Student: The target is a t-SNARE coiled-coil homology domain-containing protein from Proteiniborus.

Target sequence: MEDNRTIQEIINQLNMIEKEHQHILEHVNSIDLLMTDDNNGRVKDVDIGRKLDTLKQKIEDVVETSNEITSILNQQM

Starting nanobody, numbered sequentially: QVQLVESGGGLVQAGGSLRLSCAASGISLRLYYPGWYRQAPGKERELVAGIRSRDGSTYYADSVKGRFTISRDNAKNTVYLQMNSLKPEDTAVYYCAASVARGAEPAYWGQGTQVTVSS

The two are predicted to dock like this:
């Protein structure tokens, strides 16, 4: 990798990806709380709960992959 | 407003024990990845212990393995750090923190609690 300025800009973009996905996870957590709130009168749905868990996992996998790339790039500087 | 409030710090002699508590409000800790960080004078903040998954798997820094235990009580919305066999090198400000995703930087931080281990 030739230019530390280029590497740093790539890391900046990866950090933005992580930040944006953290906001997405806050929304998923809000849905999770609503699906477990007895005061809403909504039927709790085991299948929706499983799909919410899968959704969280997929978003967390995006963040994890982004962090792995950042780690590799930091070692090259 | 999200708030993480640490307690249980203090002065303890080497070989002693302390239990730190972190009470959360404004979030449900079961949906987050809590951890403990510490910062000694003149040093960078380091991750000491963390909960890495929703099923409760844990991480510990090598310097504290076998001596410190992180745990969570979801009903009390609280995370704990049991610190045994304390050494002067453990002297630091200890911070409770919570990440929204595994391996991510914490989204929320406590104010910190001082732990001082005397010889």
């Amino acid at each position: 990798m030739e230019d530390n300025r280029t590497i740093q800009e790539i890391i900046n973009q990866l950090n933005m990806i992580e930040k944006e996905h953290q906001h997405i996870l806050e929304h998923v957590n809000s849905i999770d709380l609503l699906m477990t709130d007895d005061n809403n009168g909504r039927v709790k749905d085991v299948d929706i709960g499983r799909k919410l868990d899968t959704l969280k996992q997929k978003i967390e996998d995006v963040v994890e992959t982004s962090n792995e790339i950042t780690s590799i790039l930091n070692q090259q500087m | 407003q999200v708030q993480l409030v640490e307690s249980g710090g203090g002065l303890v002699q080497a070989g002693g024990s302390l239990r730190l508590s972190c009470a959360a409000s404004g979030i449900s800790l079961r949906l987050y990845y809590p951890g403990w960080y510490r910062q000694a004078p003149g040093k960078e903040r380091e991750l000491v212990a963390g909960i890495r998954s929703r099923d409760g798997s844990t991480y510990y820094a090598d310097s504290v393995k076998g001596r410190f235990t992180i745990s969570r009580d979801n009903a009390k919305n609280t995370v704990y750090l049991q610190m045994n066999s304390l050494k002067p090198e453990d002297t630091a400000v200890y911070y409770c923190a919570a990440s929204v995703a595994r391996g991510a930087e914490p989204a929320y931080w406590g104010q910190g609690t001082q732990v001082t281990v005397s010889s």

Tutor: Every structure and binding outcome here is predicted rather than measured.

Student: What does L31→M in the binder's CDR1 do?

Tutor: The modelled interface deteriorates. Leucine rests against target N29, D32 and L33, whereas the methionine variant has no reliable pose. A flexible, unbranched chain may fit that patch less well.

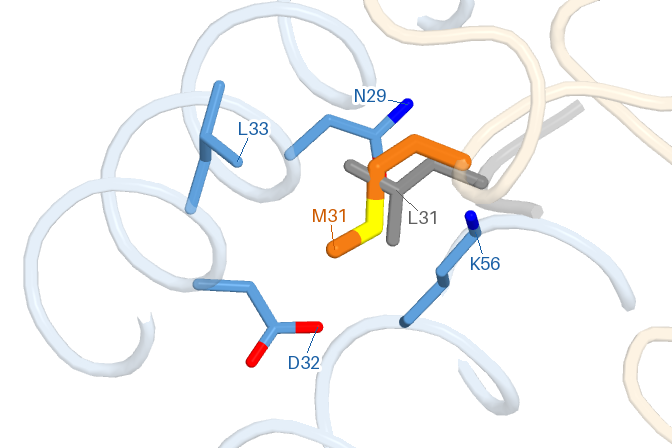
L31→M beside target N29, D32, L33 and K56, with the old side chain gray, the new one orange and target residues blue. In every panel, a dashed line is a polar contact in that particular model; some don't hold up in repeat predictions, and the text doesn't count them.

Student: And A101→R in CDR3?

Tutor: It is disfavored by the calculation. Alanine sits against target V63, and with arginine the binder cannot be placed confidently. That nonpolar spot probably has little room for a long, charged group.

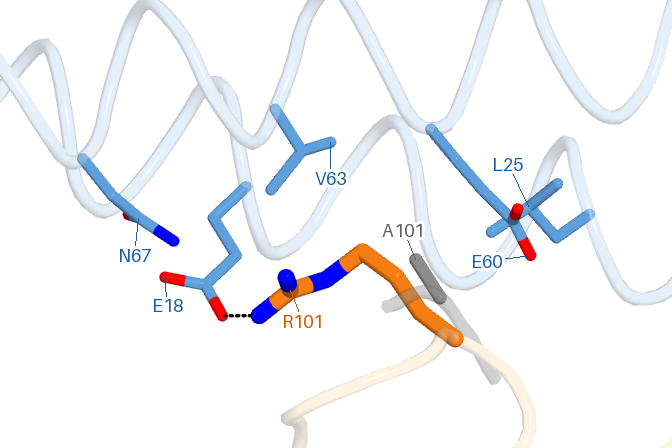
A101→R with target E60, V63 and N67.

Student: What about V100→I/E105→N, both in CDR3?

Tutor: The result is about level, so the parent sequence stays. Isoleucine keeps target Q22 and L25, gives up E26 and reaches H21, K56, I59 and V63. Binder position 105 goes from grazing target Q22 to backbone hydrogen bonds with E18 and Q22. The pose shifts, bringing binder G26, I27 and S28 onto target N29 but breaking the bonds from binder Y32 and Y33 to target E26 and E60. Gains and losses may cancel.

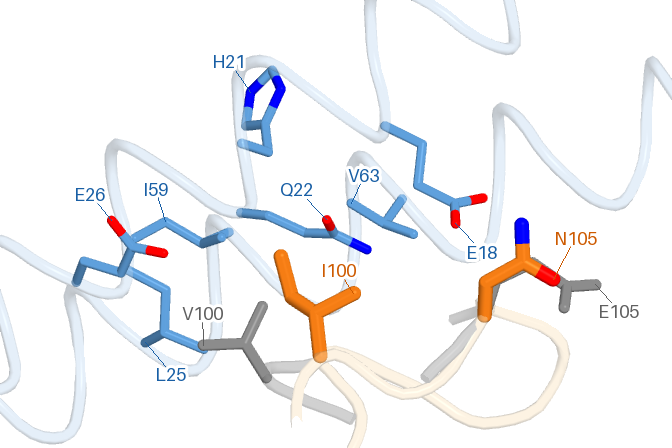
V100→I/E105→N among target E18, H21, Q22, L25, I59 and V63.

Student: How does R102→K in CDR3 fare?

Tutor: The calculation disfavors it. Arginine hydrogen-bonds to target Q57 and forms salt bridges with E60, D61 and E64. Lysine keeps the charge but yields no dependable pose, suggesting that arginine's broad guanidinium group matters here.

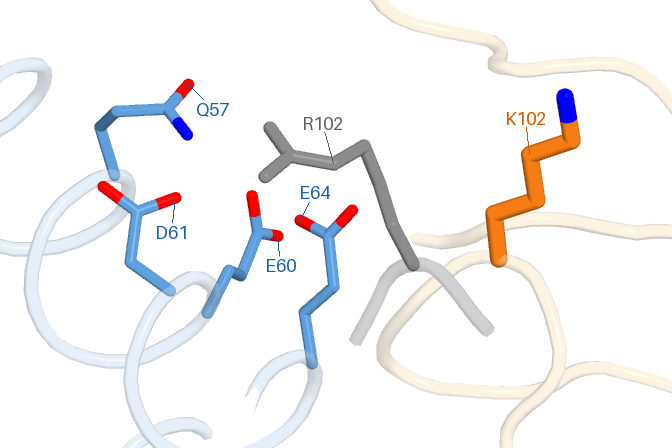
R102→K laid onto the parent's pose, with target Q57, E60, D61 and E64.

Student: And E105→T alone?

Tutor: The modelled interface improves, and this becomes the parent sequence. Where glutamate only brushes target Q22, threonine makes backbone hydrogen bonds to E18 and Q22, plus a side-chain bond to E18. The pose shifts, with the same CDR1 gains and losses as in the asparagine-containing variant. Removing negative charge near target E18 may help, but asparagine does that too, so the side-chain bond is a plausible difference.

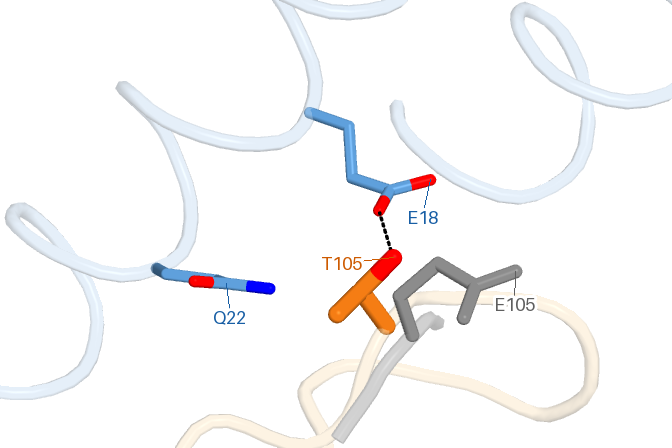
E105→T with target E18 and Q22.

Student: What happens with R52→Q in CDR2?

Tutor: It is strongly disfavored. In the current pose, arginine lies against target E60 and pairs with E64. Neutral glutamine cannot form that salt bridge, which may be why the binder's placement becomes uncertain.

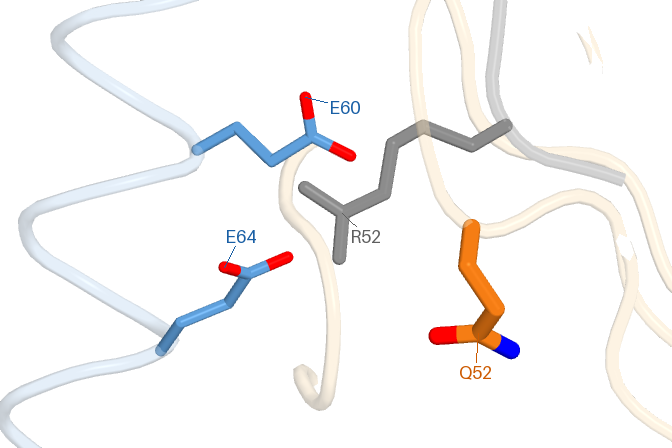
R52→Q overlaid on the parent's pose, with target E60 and E64.

Student: And I27→Y/A101→R, in CDR1 and CDR3?

Tutor: The modelled interface deteriorates sharply. Isoleucine touches target N29, and alanine touches E60 and V63, but the variant has no convincing pose. The arginine swap is already disfavored alone in the starting design; tyrosine's share cannot be separated here.

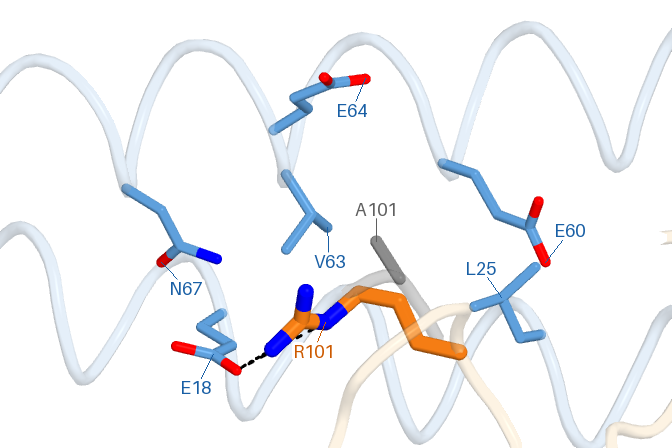
A101→R near target E60, V63, E64 and N67.

Student: What does L31→K give?

Tutor: A large deterioration in the model. Leucine now nestles against target V28, N29, D32 and K56, with a backbone bond to K56. Lysine leaves the pose unresolved. It could in principle pair with target D32, but it probably sacrifices leucine's fit and brings positive charge near K56.

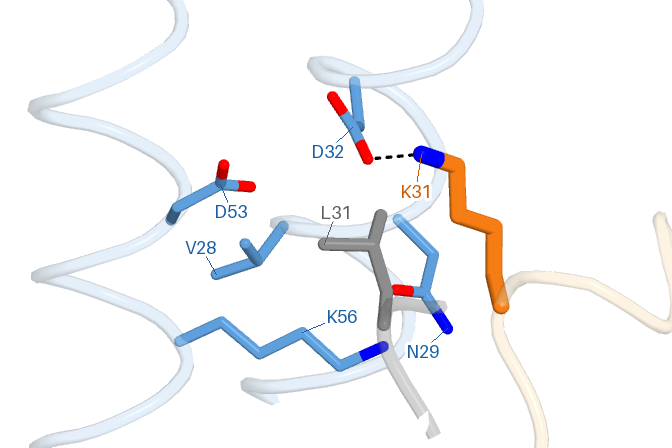
L31→K with target V28, N29, D32 and K56.

Student: How about V100→M?

Tutor: The calculation heavily disfavors this swap. Valine fits against target Q22, L25 and V63, while methionine gives no trustworthy arrangement. Since the earlier isoleucine-containing variant holds level, the site may prefer side chains that branch close to the backbone.

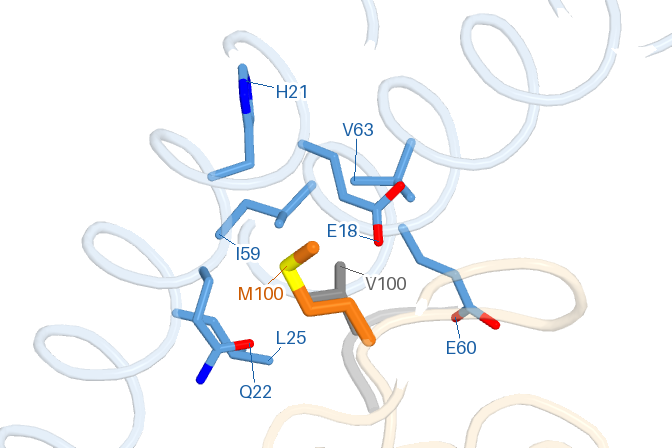
V100→M among target Q22, L25, I59 and V63.

Student: And G26→L/G103→T, in CDR1 and CDR3?

Tutor: This pair is favored, and both swaps join the parent sequence. Leucine simply keeps glycine's backbone bond to target N29. At binder position 103, faint contact with target E18 and N67 gives way to packing on N67, with backbone and side-chain hydrogen bonds to it. Binder A101 loses target E60. Threonine looks the likelier contributor, but neither swap is isolated.

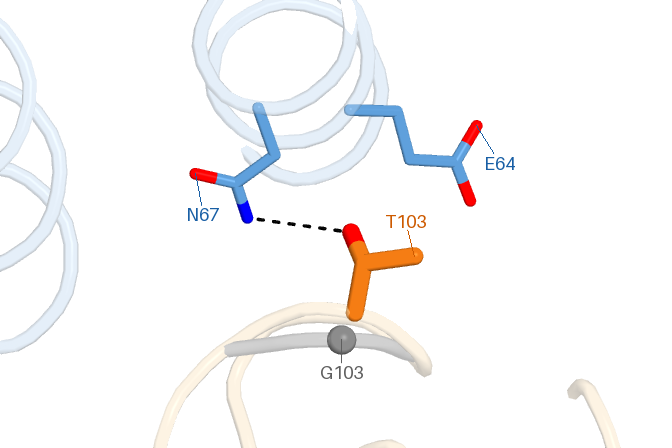
G103→T beside target E64 and N67.

Student: What about I27→Y by itself?

Tutor: The modelled interface deteriorates badly. Isoleucine leans on target N29, and tyrosine alone is enough to leave the pose in doubt. Its ring may be too bulky for this part of CDR1.

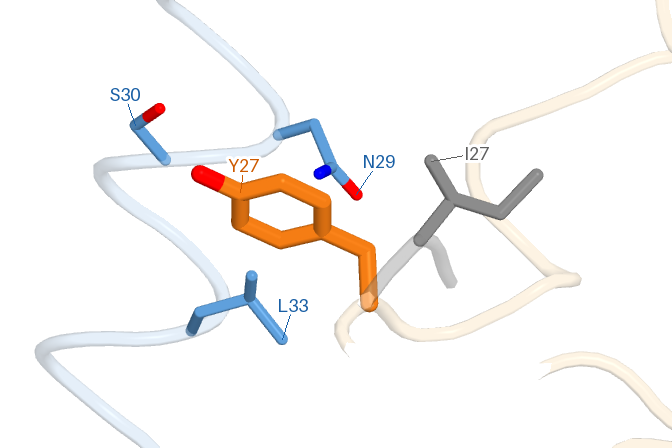
I27→Y laid onto the parent's pose, with target N29, S30 and L33.

Student: And R52→Y/A104→H, in CDR2 and CDR3?

Tutor: That variant is strongly disfavored, with no secure placement. In the parent, arginine forms salt bridges with target E60 and E64, and alanine sits against E18. Losing the charge fits the glutamine result at binder position 52, though histidine could also crowd its site.

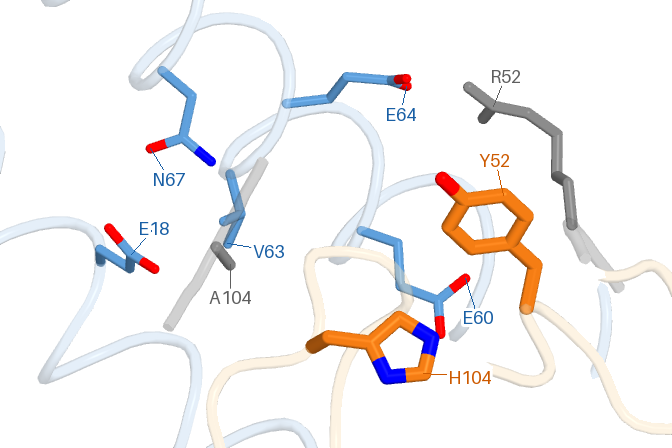
R52→Y/A104→H with target E18, E60 and E64.

Student: What comes of R30→P/Y32→I in CDR1?

Tutor: A steep deterioration of the modelled interface. Arginine pairs with target D32 and D53, while tyrosine contacts L25 and N29 and bonds to K56 through its backbone. The variant has no reliable pose. Lost charge, proline's backbone constraint or the missing ring could each be responsible.

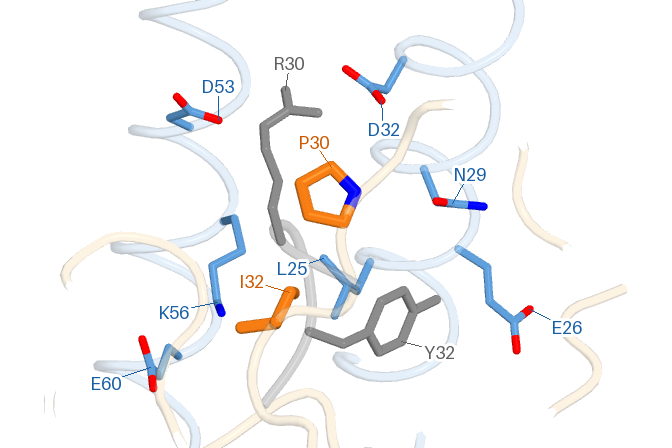
R30→P/Y32→I overlaid on the parent's pose, with target L25, N29, D32, D53 and K56.

Student: How does L31→Y do?

Tutor: The calculation disfavors it by a wide margin. Tyrosine retains leucine's contacts with target V28, D32 and K56 and adds a hydrogen bond to D32. However, it loses N29, and binder Y32 loses its backbone bond to target K56. These modest changes do not fully explain so large a drop.

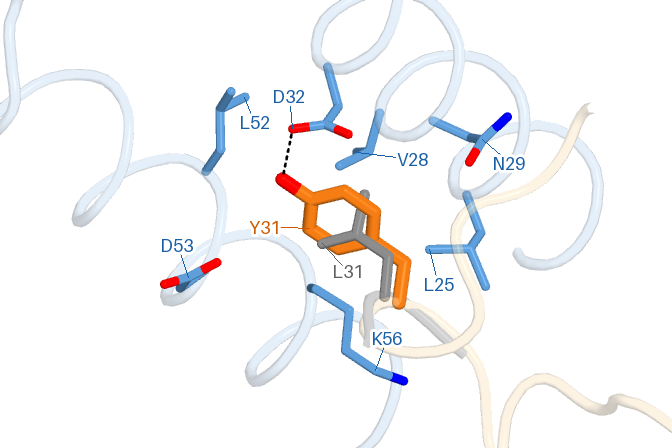
L31→Y among target V28, N29, D32 and K56.

Student: And V100→I on its own?

Tutor: The prediction is essentially unchanged, so valine stays. Isoleucine keeps target Q22, I59 and V63 and trades L25 for H21 and E60, while binder L31 slips off target N29. The extra carbon seems to redistribute packing without improving it.

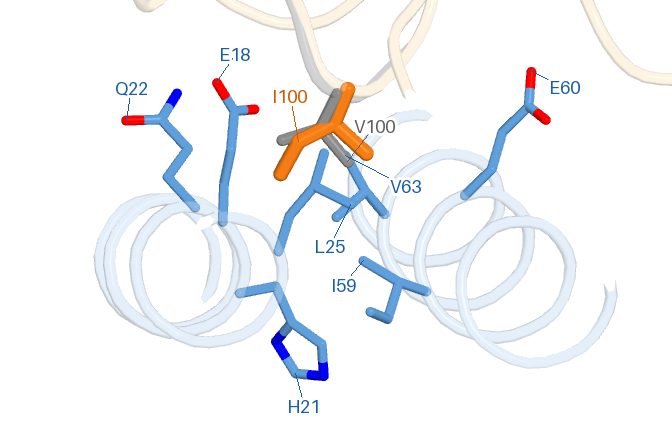
V100→I with target H21, Q22, L25, I59, E60 and V63.

Student: What about R54→Q in CDR2?

Tutor: The modelled interface deteriorates greatly. Arginine lies along target Q57, bonds to its backbone and forms salt bridges with E60 and D61. Glutamine merely skims target K56. The pose shifts, and binder L26, I27 and S28 lose target N29. New bonds from binder L31 to target N29 and binder Y33 to target E60 apparently cannot compensate.

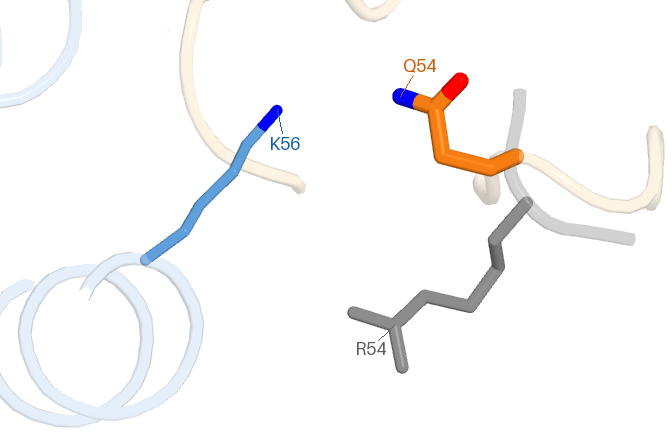
R54→Q near target K56, with the old binder laid onto the new pose.

Student: And R30→S?

Tutor: It is heavily disfavored, and no clear pose emerges. Short, neutral serine cannot reproduce arginine's salt bridges to target D32 and D53. With no proline or second swap involved, this points more directly to a need for charge and reach.

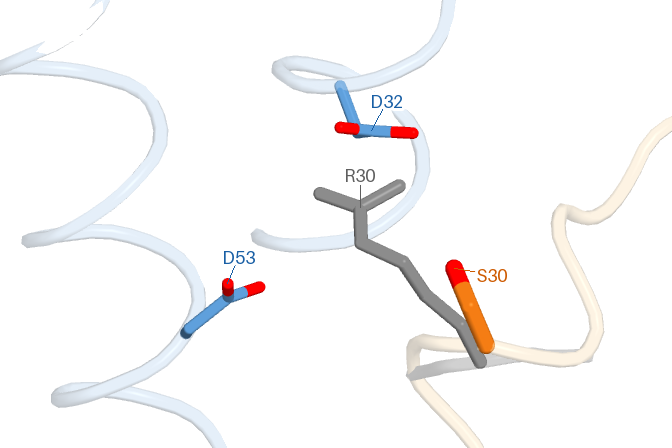
R30→S laid onto the parent's pose, with target D32 and D53.

Student: What does Y32→W do?

Tutor: The modelled interface improves greatly, making this the parent sequence. Tyrosine contacts target L25 and N29, with a backbone bond to K56. Tryptophan instead spreads across Q22, L25 and E26 and hydrogen-bonds to N29. Binder L26, I27 and L31 lose contacts with target N29, but the larger ring's coverage of the helix seems to outweigh that.

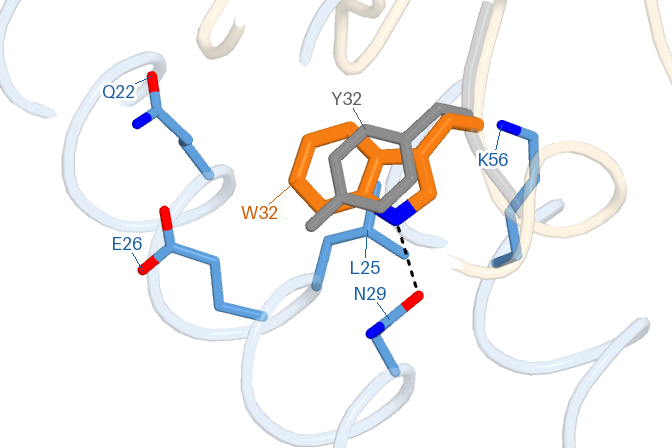
Y32→W with target Q22, L25, E26, N29 and K56.

Student: And I27→V/Y108→R, in CDR1 and CDR3?

Tutor: The calculation strongly disfavors the pair and cannot settle on a pose. Isoleucine now hardly reaches target N29, whereas tyrosine hydrogen-bonds to E26. That makes the tyrosine's loss the likelier cause, even though arginine complements glutamate in charge, but the two swaps are not separated.

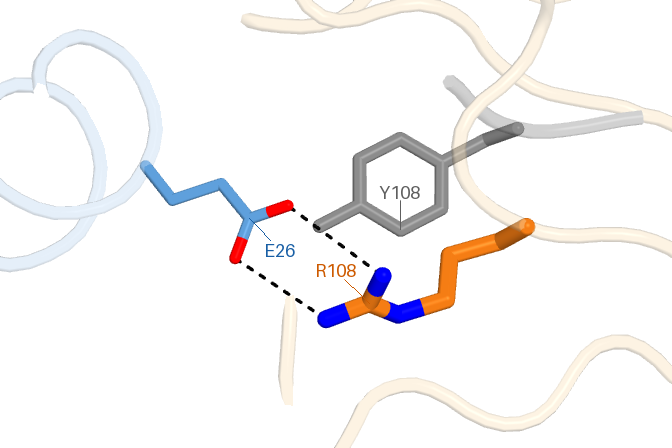
Y108→R beside target E26.

Student: Which design comes out best overall?

Tutor: The one carrying G26→L/Y32→W/G103→T/E105→T. Its interface is confidently predicted and strongly favored over the start.

Final sequence: QVQLVESGGGLVQAGGSLRLSCAASLISLRLWYPGWYRQAPGKERELVAGIRSRDGSTYYADSVKGRFTISRDNAKNTVYLQMNSLKPEDTAVYYCAASVARTATPAYWGQGTQVTVSS

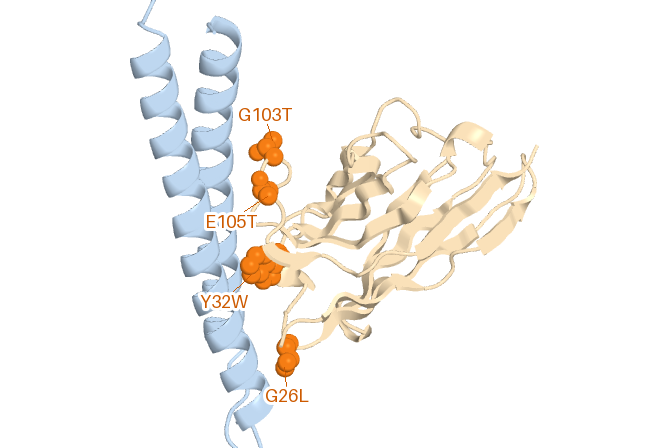
The whole final complex, with the target pale blue, the binder pale orange and side chains that differ from the start as orange spheres.

Student: So what does this target want from a binder?

Tutor: The predictions favor arginines facing its acidic helices: binder R30 at target D32 and D53, binder R52 at E60 and E64, and binder R54 at E60 and D61. Binder R102 is preferred over lysine in the starting pose, though it is not among the final contacts.

They also favor closely fitted nonpolar groups. Binder L31 meets target V28 and D32, the broad ring of binder W32 covers target Q22, L25 and E26, and valine or isoleucine at binder position 100 reaches target I59 and V63. Small binder residues A101 and A104 sit against target V63 and E18, respectively.

Hydrogen bonds complete the modelled interface, from binder S28, T103, T105 and Y108 to target N29, N67, E18 and E26, respectively.

The calculation argues against neutralizing the interface arginines, replacing branched L31 or V100 with methionine, and putting tyrosine at binder position 27, tyrosine or lysine at 31, or arginine at 101. Even on this acidic surface, added positive charge is disfavored where it displaces a fitted nonpolar side chain.